Researcher: The target is dihydrodipicolinate reductase, with this sequence: MKNAFVGGLLAIMSAAPAAAQDYRPVTDKAEFLSLLAGKNLSNRLYAVNLAVSPDGTIAGTGAGWDITGTWSWQDGFFCREMSWGGDPIPYNCQLVEVAGNDMRFTIDQGAGDSASFRLR

The starting minibinder is: MSEEEKEELFEFFKKWFYFLYWMYGEDKEEKVRKKFLKIFPTPEAKESFEIIAKEYRKHLRRLRRLLGLQ

Co-folded model of the target and the binder:
Amino acid sequence: MKNAFVGGLLAIMSAAPAAAQDYRPVTDKAEFLSLLAGKNLSNRLYAVNLAVSPDGTIAGTGAGWDITGTWSWQDGFFCREMSWGGDPIPYNCQLVEVAGNDMRFTIDQGAGDSASFRLR
Amino acid sequence: MSEEEKEELFEFFKKWFYFLYWMYGEDKEEKVRKKFLKIFPTPEAKESFEIIAKEYRKHLRRLRRLLGLQ
């Protein structure tokens, strides 16, 4: 009898799992547009809401100021240039990743800092 | 304000600092400072910004040294 050992052994494996996001890269433009599906990129901590349109435009707001810009898909990266309340935001190509309804954008083709947005 | 609340406010400012650096890119500290202080025009935010920026510059120097970059 001995099947009791199997049940008891499984009960001791409860280390608290790390709260990791399962982000995966999105390198295909068509997949990126499909994931957007007419939703906006939202981050309520920074009061950001952006519409990234299939025609290559960006429009929205951040911290109460207008954001406008353009984007293109280059070699698997999201490349954007914007204006934020009249302040120029430089051209940068970003690695796009997705986890459920969250997208993460990492500047300098994935080498730099990241920002995440909810698709709403 | 409790010590816990002060730490929460500092972490909030740090999140904003990194978000602005993500927007403007590296080597844009003056643009980041100006935008940060337009959003948070208080002496406490200014003080927090300078502490965070100093720590960030130290972190970048350490990272460049570890990666062999000049």
């Amino acid at each position: 009898m001995k099947n009791a050992f199997v049940g008891g052994l499984l009960a001791i494996m409860s280390a608290a799992p790390a709260a990791a996001q399962d982000y995966r890269p999105v390198t295909d433009k068509a997949e990126f547009l499909s994931l957007l599906a007419g939703k906006n990129l939202s981050n309520r901590l920074y009061a950001v809401n952006l519409a990234v349109s299939p025609d290559g435009t960006i429009a929205g707001t951040g911290a109460g100021w207008d954001i406008t810009g353009t984007w293109s898909w280059q070699d698997g990266f999201f490349c954007r240039e914007m204006s934020w309340g009249g302040d120029p935001i430089p051209y940068n190509c970003q690695l796009v990743e997705v986890a459920g309804n969250d997208m993460r954008f990492t500047i300098d083709q994935g080498a730099g800092d990241s920002a995440s947005f909810r698709l709403r | 304000m409790s010590e816990e609340e002060k730490e929460e406010l500092f972490e909030f400012f740090k999140k904003w600092f990194y978000f602005l650096y993500w927007m403007y890119g590296e080597d844009k500290e003056e643009k980041v400072r100006k935008k940060f202080l337009k959003i948070f025009p208080t002496p406490e935010a200014k003080e927090s910004f300078e502490i965070i920026a100093k720590e960030y510059r130290k972190h970048l120097r350490r990272l460049r040294r570890l990666l062999g970059l000049q």

Modeller: Nothing here is measured; the structures and outcomes are all predictions.

Researcher: What does F19T+Y24L do to the binder?

Modeller: The predicted effect is strongly negative. In the starting design, both residues sit on helix 1, F19 against the target's Y46, V48 and A115, and Y24 against its W84 and I89. The variant cannot be placed reliably, perhaps because two smaller side chains cover these hydrophobic patches poorly.

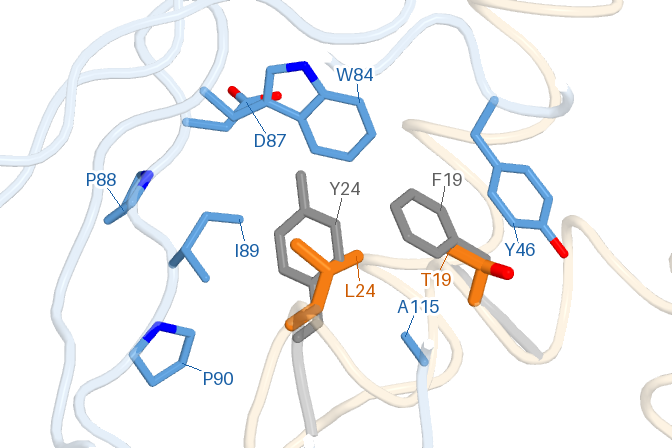
F19T+Y24L overlaid on the earlier pose, with old side chains gray, new ones orange, and target residues, including Y46, W84 and I89, blue. Only one of the repeated predictions is pictured each time, with dashes for its possible hydrogen bonds; only those that persist from model to model count as bonds in the text.

Researcher: What about E26P+K31E?

Modeller: It scores above the start and becomes the running best, so both mutations carry forward. The binder's loop residue E26 lies near the like-charged target D108, whereas proline just grazes target I107 and D108. On helix 2, K31E gives up a faint contact with target P90's neighbour, P88. Less repulsion and a stiffer loop may help, but neither mutation is tested alone.

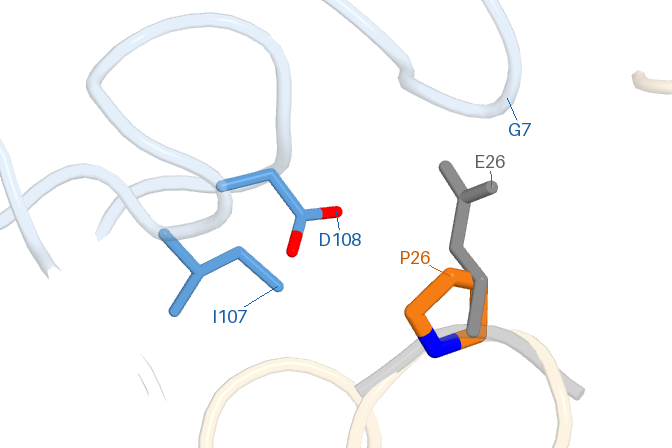
E26P near target I107 and D108, with the old binder overlaid on the new pose.

Researcher: How does K35Y+L67Y compare?

Modeller: It ranks far worse. On binder helix 2, K35 rests against target W65 and W84, hydrogen-bonds to the W84 backbone and forms a salt bridge with D87. Tyrosine still engages W84 and D87 but loses W65 and the charge pairing. On helix 3, L67Y loses target F5. Either mutation could be responsible.

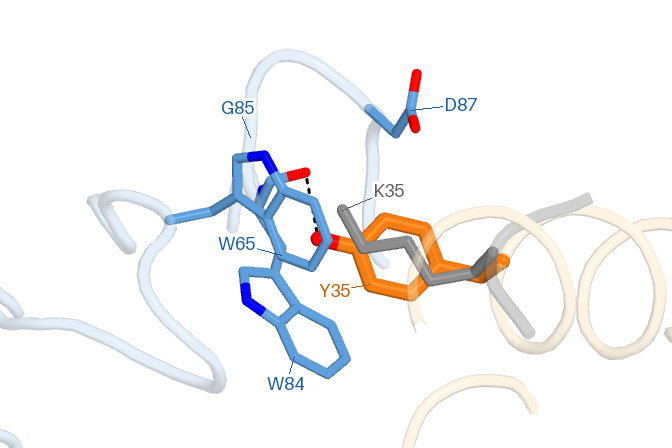
K35Y beside target W65, W84 and D87.

Researcher: And L20F+P26V?

Modeller: The modelled interface deteriorates sharply. Phenylalanine meets target W84 as leucine does, and valine only brushes target D108. Elsewhere, binder K15 loses its packing against target Y46, and target A63 contacts binder W16 instead of I39. A bulkier residue 20 or a looser loop may shift how the helices sit.

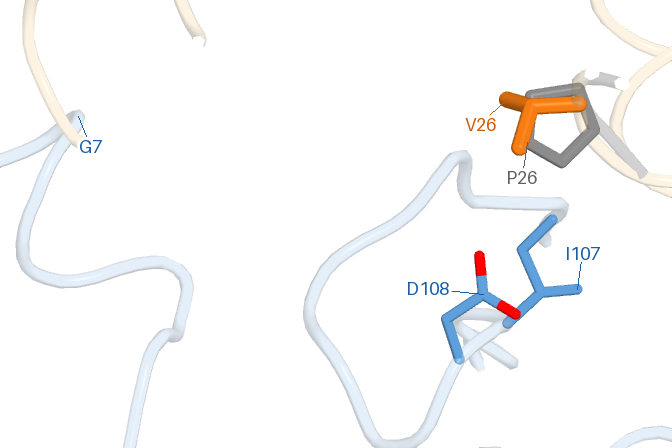
P26V near target I107 and D108.

Researcher: What happens with G25V+P26I?

Modeller: The pair is strongly disfavored by the calculation. The original loop residues only skim the target around I107 and D108, and the variant has no dependable binding position. Glycine and proline may support a turn that β-branched side chains adopt poorly.

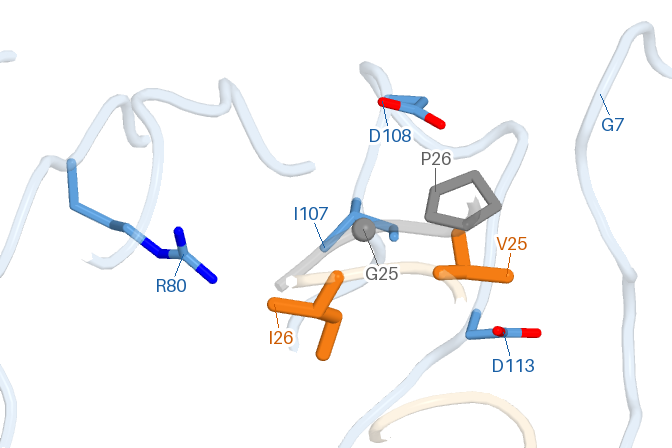
G25V+P26I overlaid on the earlier pose, near target R80, I107 and D108.

Researcher: How does W16M+Y18W fare?

Modeller: It scores below the running best. On helix 1, methionine keeps the contact W16 makes with target Y46, and W18 gains target G8 and L9, where Y18 has no consistent partner. Binder K35 trades packing against target W65 for D87. The added contacts may not make up for losing the broad ring at 16.

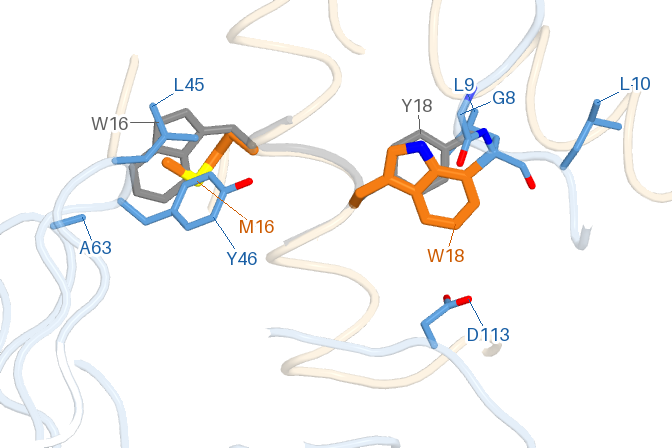
W16M+Y18W with target G8, L9 and Y46.

Researcher: What does F19L+Y24L give?

Modeller: A large negative predicted effect, with no reliable placement on the target. Leucine is hydrophobic, but it may not replace the flat rings that F19 presents to target Y46 and V48, and Y24 to W84 and I89. The first round also contains Y24L, so position 19 cannot be singled out.

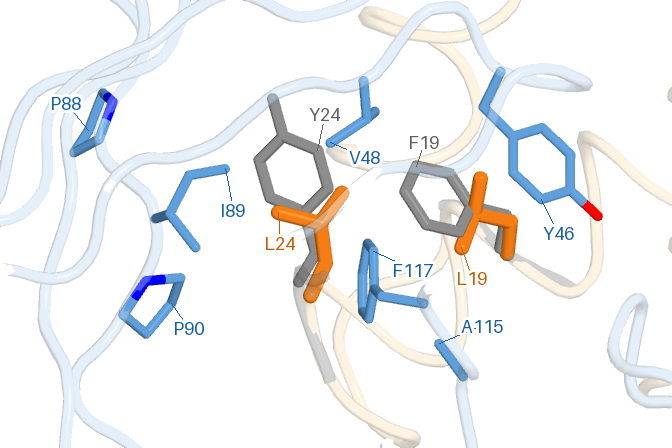
F19L+Y24L overlaid on the earlier pose, near target Y46, V48 and I89.

Researcher: And K15R+W16F?

Modeller: That ranks worse. Arginine keeps the packing and backbone hydrogen bond with target Y46 but loses L45. F16 still meets Y46, while binder K35 loses target W65 and binder I39 gains target W84. Both rounds that shrink W16 fall behind, suggesting that its size matters, though each includes another mutation.

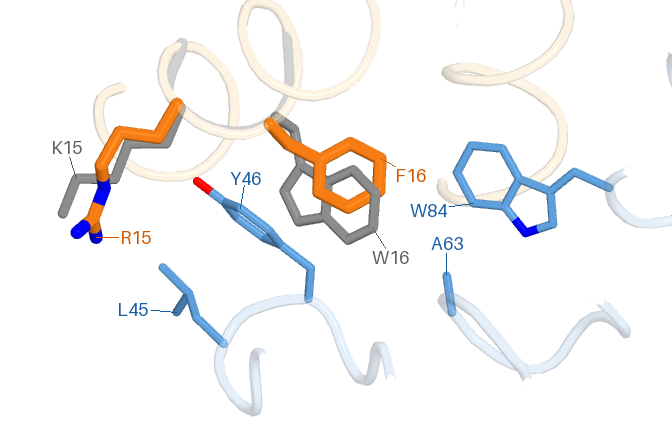
K15R+W16F beside target L45 and Y46.

Researcher: What is the result for Y21F+M23I?

Modeller: It scores far below the running best. Y21F removes glancing contacts with target I107 and D113. Late in helix 1, isoleucine keeps M23's backbone hydrogen bond to target R80 and its packing against W84 and I89, but misses M82. These small differences do not readily explain so large a drop.

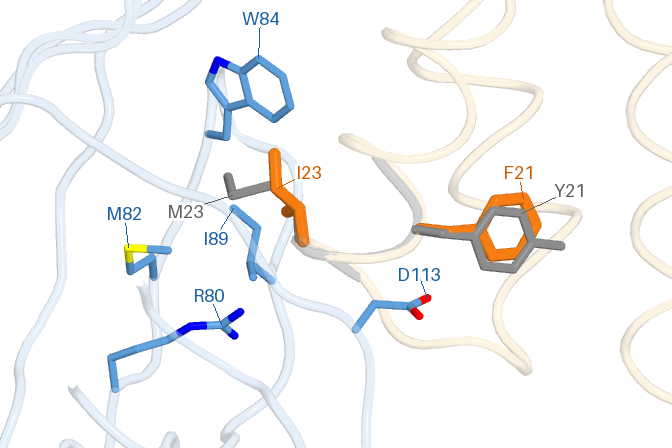
Y21F+M23I with target R80, M82, W84, I89 and D113.

Researcher: What about F19W+G25W?

Modeller: The calculation strongly disfavors it and finds no trustworthy pose. Tryptophan may be too large for F19's place among target Y46, V48 and A115, or may distort the loop where G25 passes target I107.

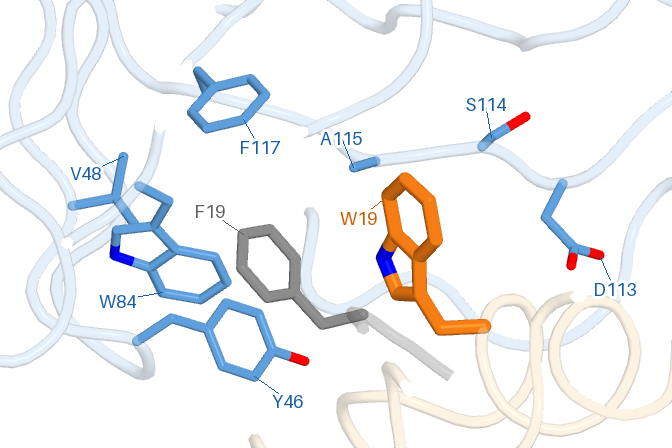
F19W overlaid on the earlier pose, among target Y46, V48, A115 and F117.

Researcher: How does Y24F+K35H do?

Modeller: The modelled interface deteriorates greatly. F24 keeps target I89 but loses W84. Histidine contacts target W84 and hydrogen-bonds to D87, without lysine's W65 packing or bond to the W84 backbone. Binder K34 now pairs with target D87, and binder K38 bonds to the target's G85 backbone, but these polar gains apparently do not compensate.

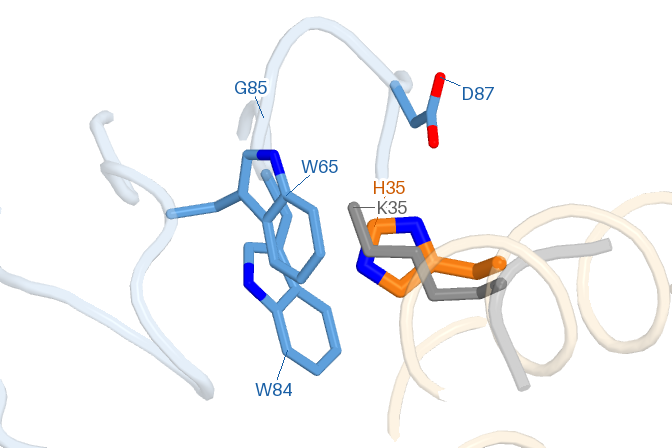
K35H beside target W65, W84 and D87.

Researcher: And Y24Q+K28R?

Modeller: It ranks far worse, and its position on the target is uncertain. The binder's loop residue K28 only grazes target P90, so the likelier cause is putting polar glutamine where Y24 covers target W84 and I89.

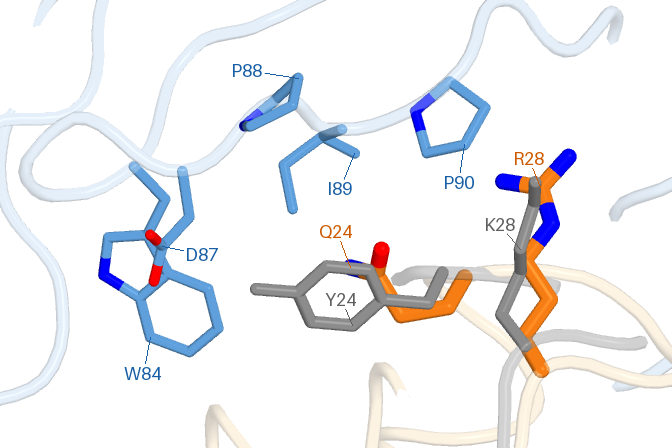
Y24Q+K28R overlaid on the earlier pose, near target W84, I89 and P90.

Researcher: What comes of Y24M+G25F?

Modeller: The predicted effect is strongly negative, again without a dependable pose. The binder loses both the ring facing target W84 and I89 and the loop glycine near target I107. Poorer packing, a strained turn or both could account for it.

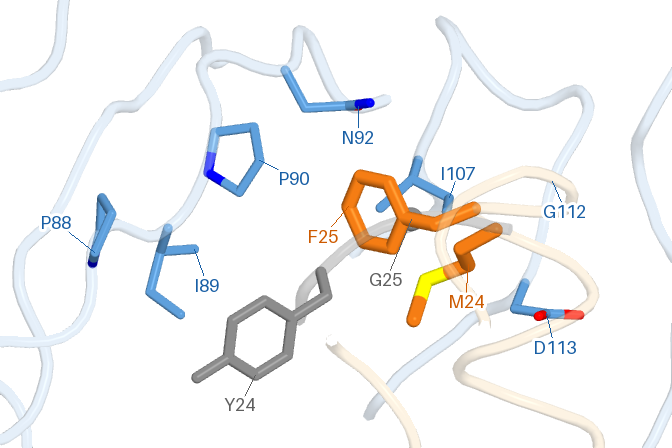
Y24M+G25F overlaid on the earlier pose, near target I89, P90 and I107.

Researcher: How does F17V+L63D fare?

Modeller: The modelled interface improves, and both mutations join the running best. Neither F17 nor V17 consistently touches the target, and L63D on helix 3 gives up target L9. Binder Y56 gains packing against target D113, while binder W22 loses target Q94 and binder M23 loses target M82. Helix 3 may settle differently, but the contacts do not show which mutation helps.

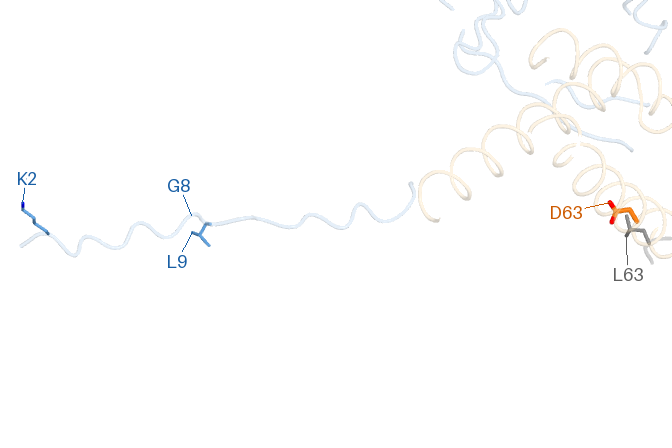
L63D near target K2, G8 and L9.

Researcher: What about W22F+K35F?

Modeller: It ranks about level with the running best, which stays in place. On helix 1, W22 lies among target F105, I107, D113, S114, A115 and F117. Phenylalanine keeps those contacts and adds Q94, but cannot hydrogen-bond to the F105 backbone. F35 retains only packing against target W84, while binder Y24 leaves W84 and bonds to target D87. Lysine's salt bridge therefore seems dispensable in this combination.

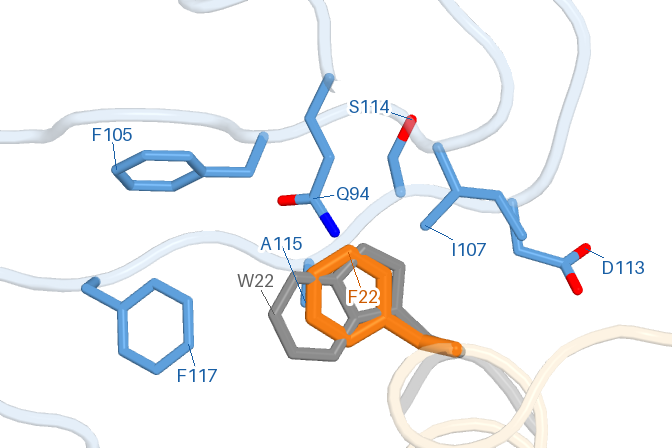
W22F among target Q94, F105, I107 and F117.

Researcher: And F19M+Y56N?

Modeller: It is disfavored by the calculation. Methionine reaches target Y46 and F117 but loses F19's contacts with V48 and A115. The shorter asparagine loses both Y56's packing and its hydrogen bond with target D113. Either loss could contribute.

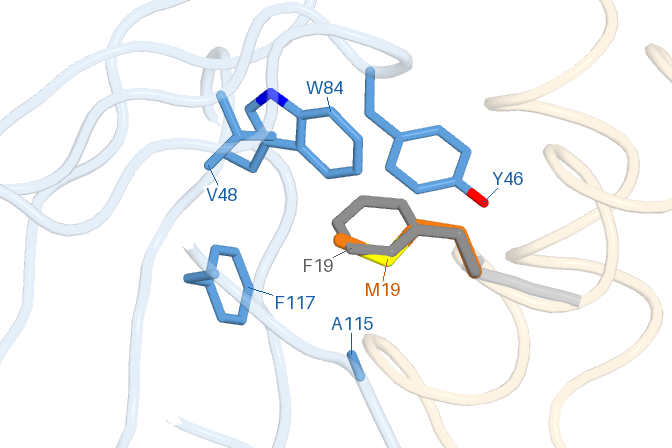
F19M among target Y46, V48, A115 and F117.

Researcher: What does W22F+Y24F do?

Modeller: The predicted effect is roughly neutral, and the pair is not kept. F22 fills the same site without the hydrogen bond to target F105, and F24 lies against target W84, D87 and I89. The rings seem to matter more than their polar groups. This also casts suspicion on K35H in the earlier Y24F round, although the background differs.

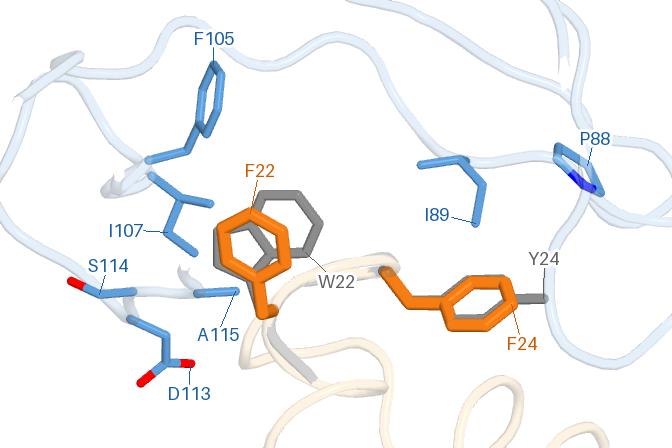
W22F+Y24F with target I89, F105 and I107.

Researcher: How does K15N+K38R compare?

Modeller: It scores about the same, leaving the running best unchanged. Asparagine loses target L45 but keeps Y46, including a backbone hydrogen bond that need not depend on the side chain. On helix 2, arginine preserves K38's packing against target W65 and salt bridge with D87, and adds a bond to the G85 backbone.

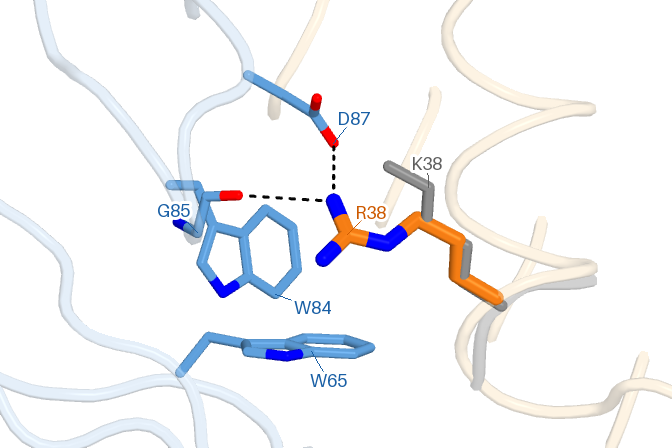
K38R beside target W65, G85 and D87.

Researcher: And L20I+K28E?

Modeller: The ranking is essentially unchanged, so neither mutation is kept. Isoleucine meets target W84 as leucine does, and E28 loses only a slight contact with target P90. Binder W16, W22 and M23 pick up target A63, Q94 and M82 respectively, with no evident net benefit.

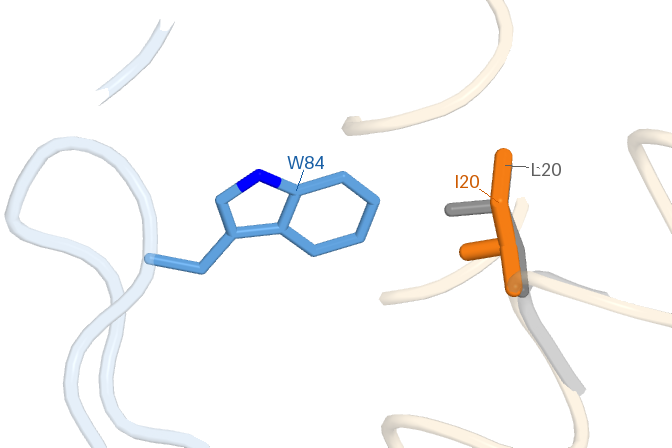
L20I beside target W84.

Researcher: Which design is best overall?

Modeller: The one carrying F17V+E26P+K31E+L63D, which ranks far better than the start and has a confidently predicted interface. Its sequence is: MSEEEKEELFEFFKKWVYFLYWMYGPDKEEEVRKKFLKIFPTPEAKESFEIIAKEYRKHLRRDRRLLGLQ

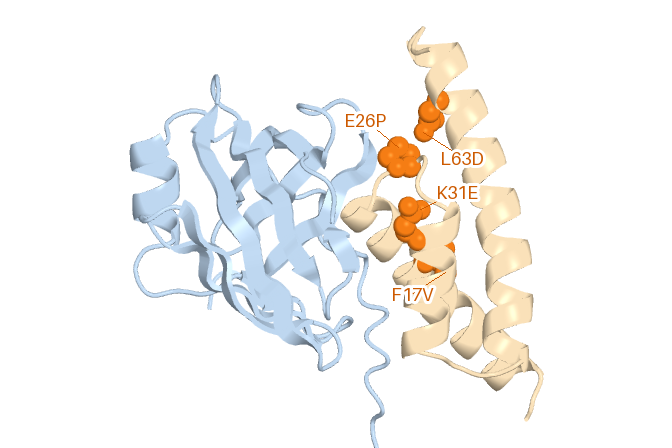
The whole final complex, with the target pale blue, the binder pale orange and side chains that differ from the start as orange spheres.

Researcher: What does this target want from a binder?

Modeller: The predictions favor a hydrophobic face on binder helix 1. That means tryptophan at 16 against target Y46, phenylalanine at 19 among Y46, V48, A115 and F117, and tryptophan or phenylalanine at 22 beside F105 and I107. Around target W84 and I89, they favor leucine or isoleucine at 20, methionine at 23, and tyrosine or phenylalanine at 24.

Binder F12, K15 and I39 extend that surface, and Y56 reaches target D113. Lysine at 35 and lysine or arginine at 38 suit target W65 and D87, offering both a long nonpolar stem and a positive charge, although F35 is tolerated alongside F22. The favored loop has G25 and P26, with no acidic residue at 26 facing target D108.

Because the mutations come in pairs, these preferences are inferences. The predictions argue against removing the rings at binder 19 and 24, shrinking W16, or putting a bulky side chain at 25.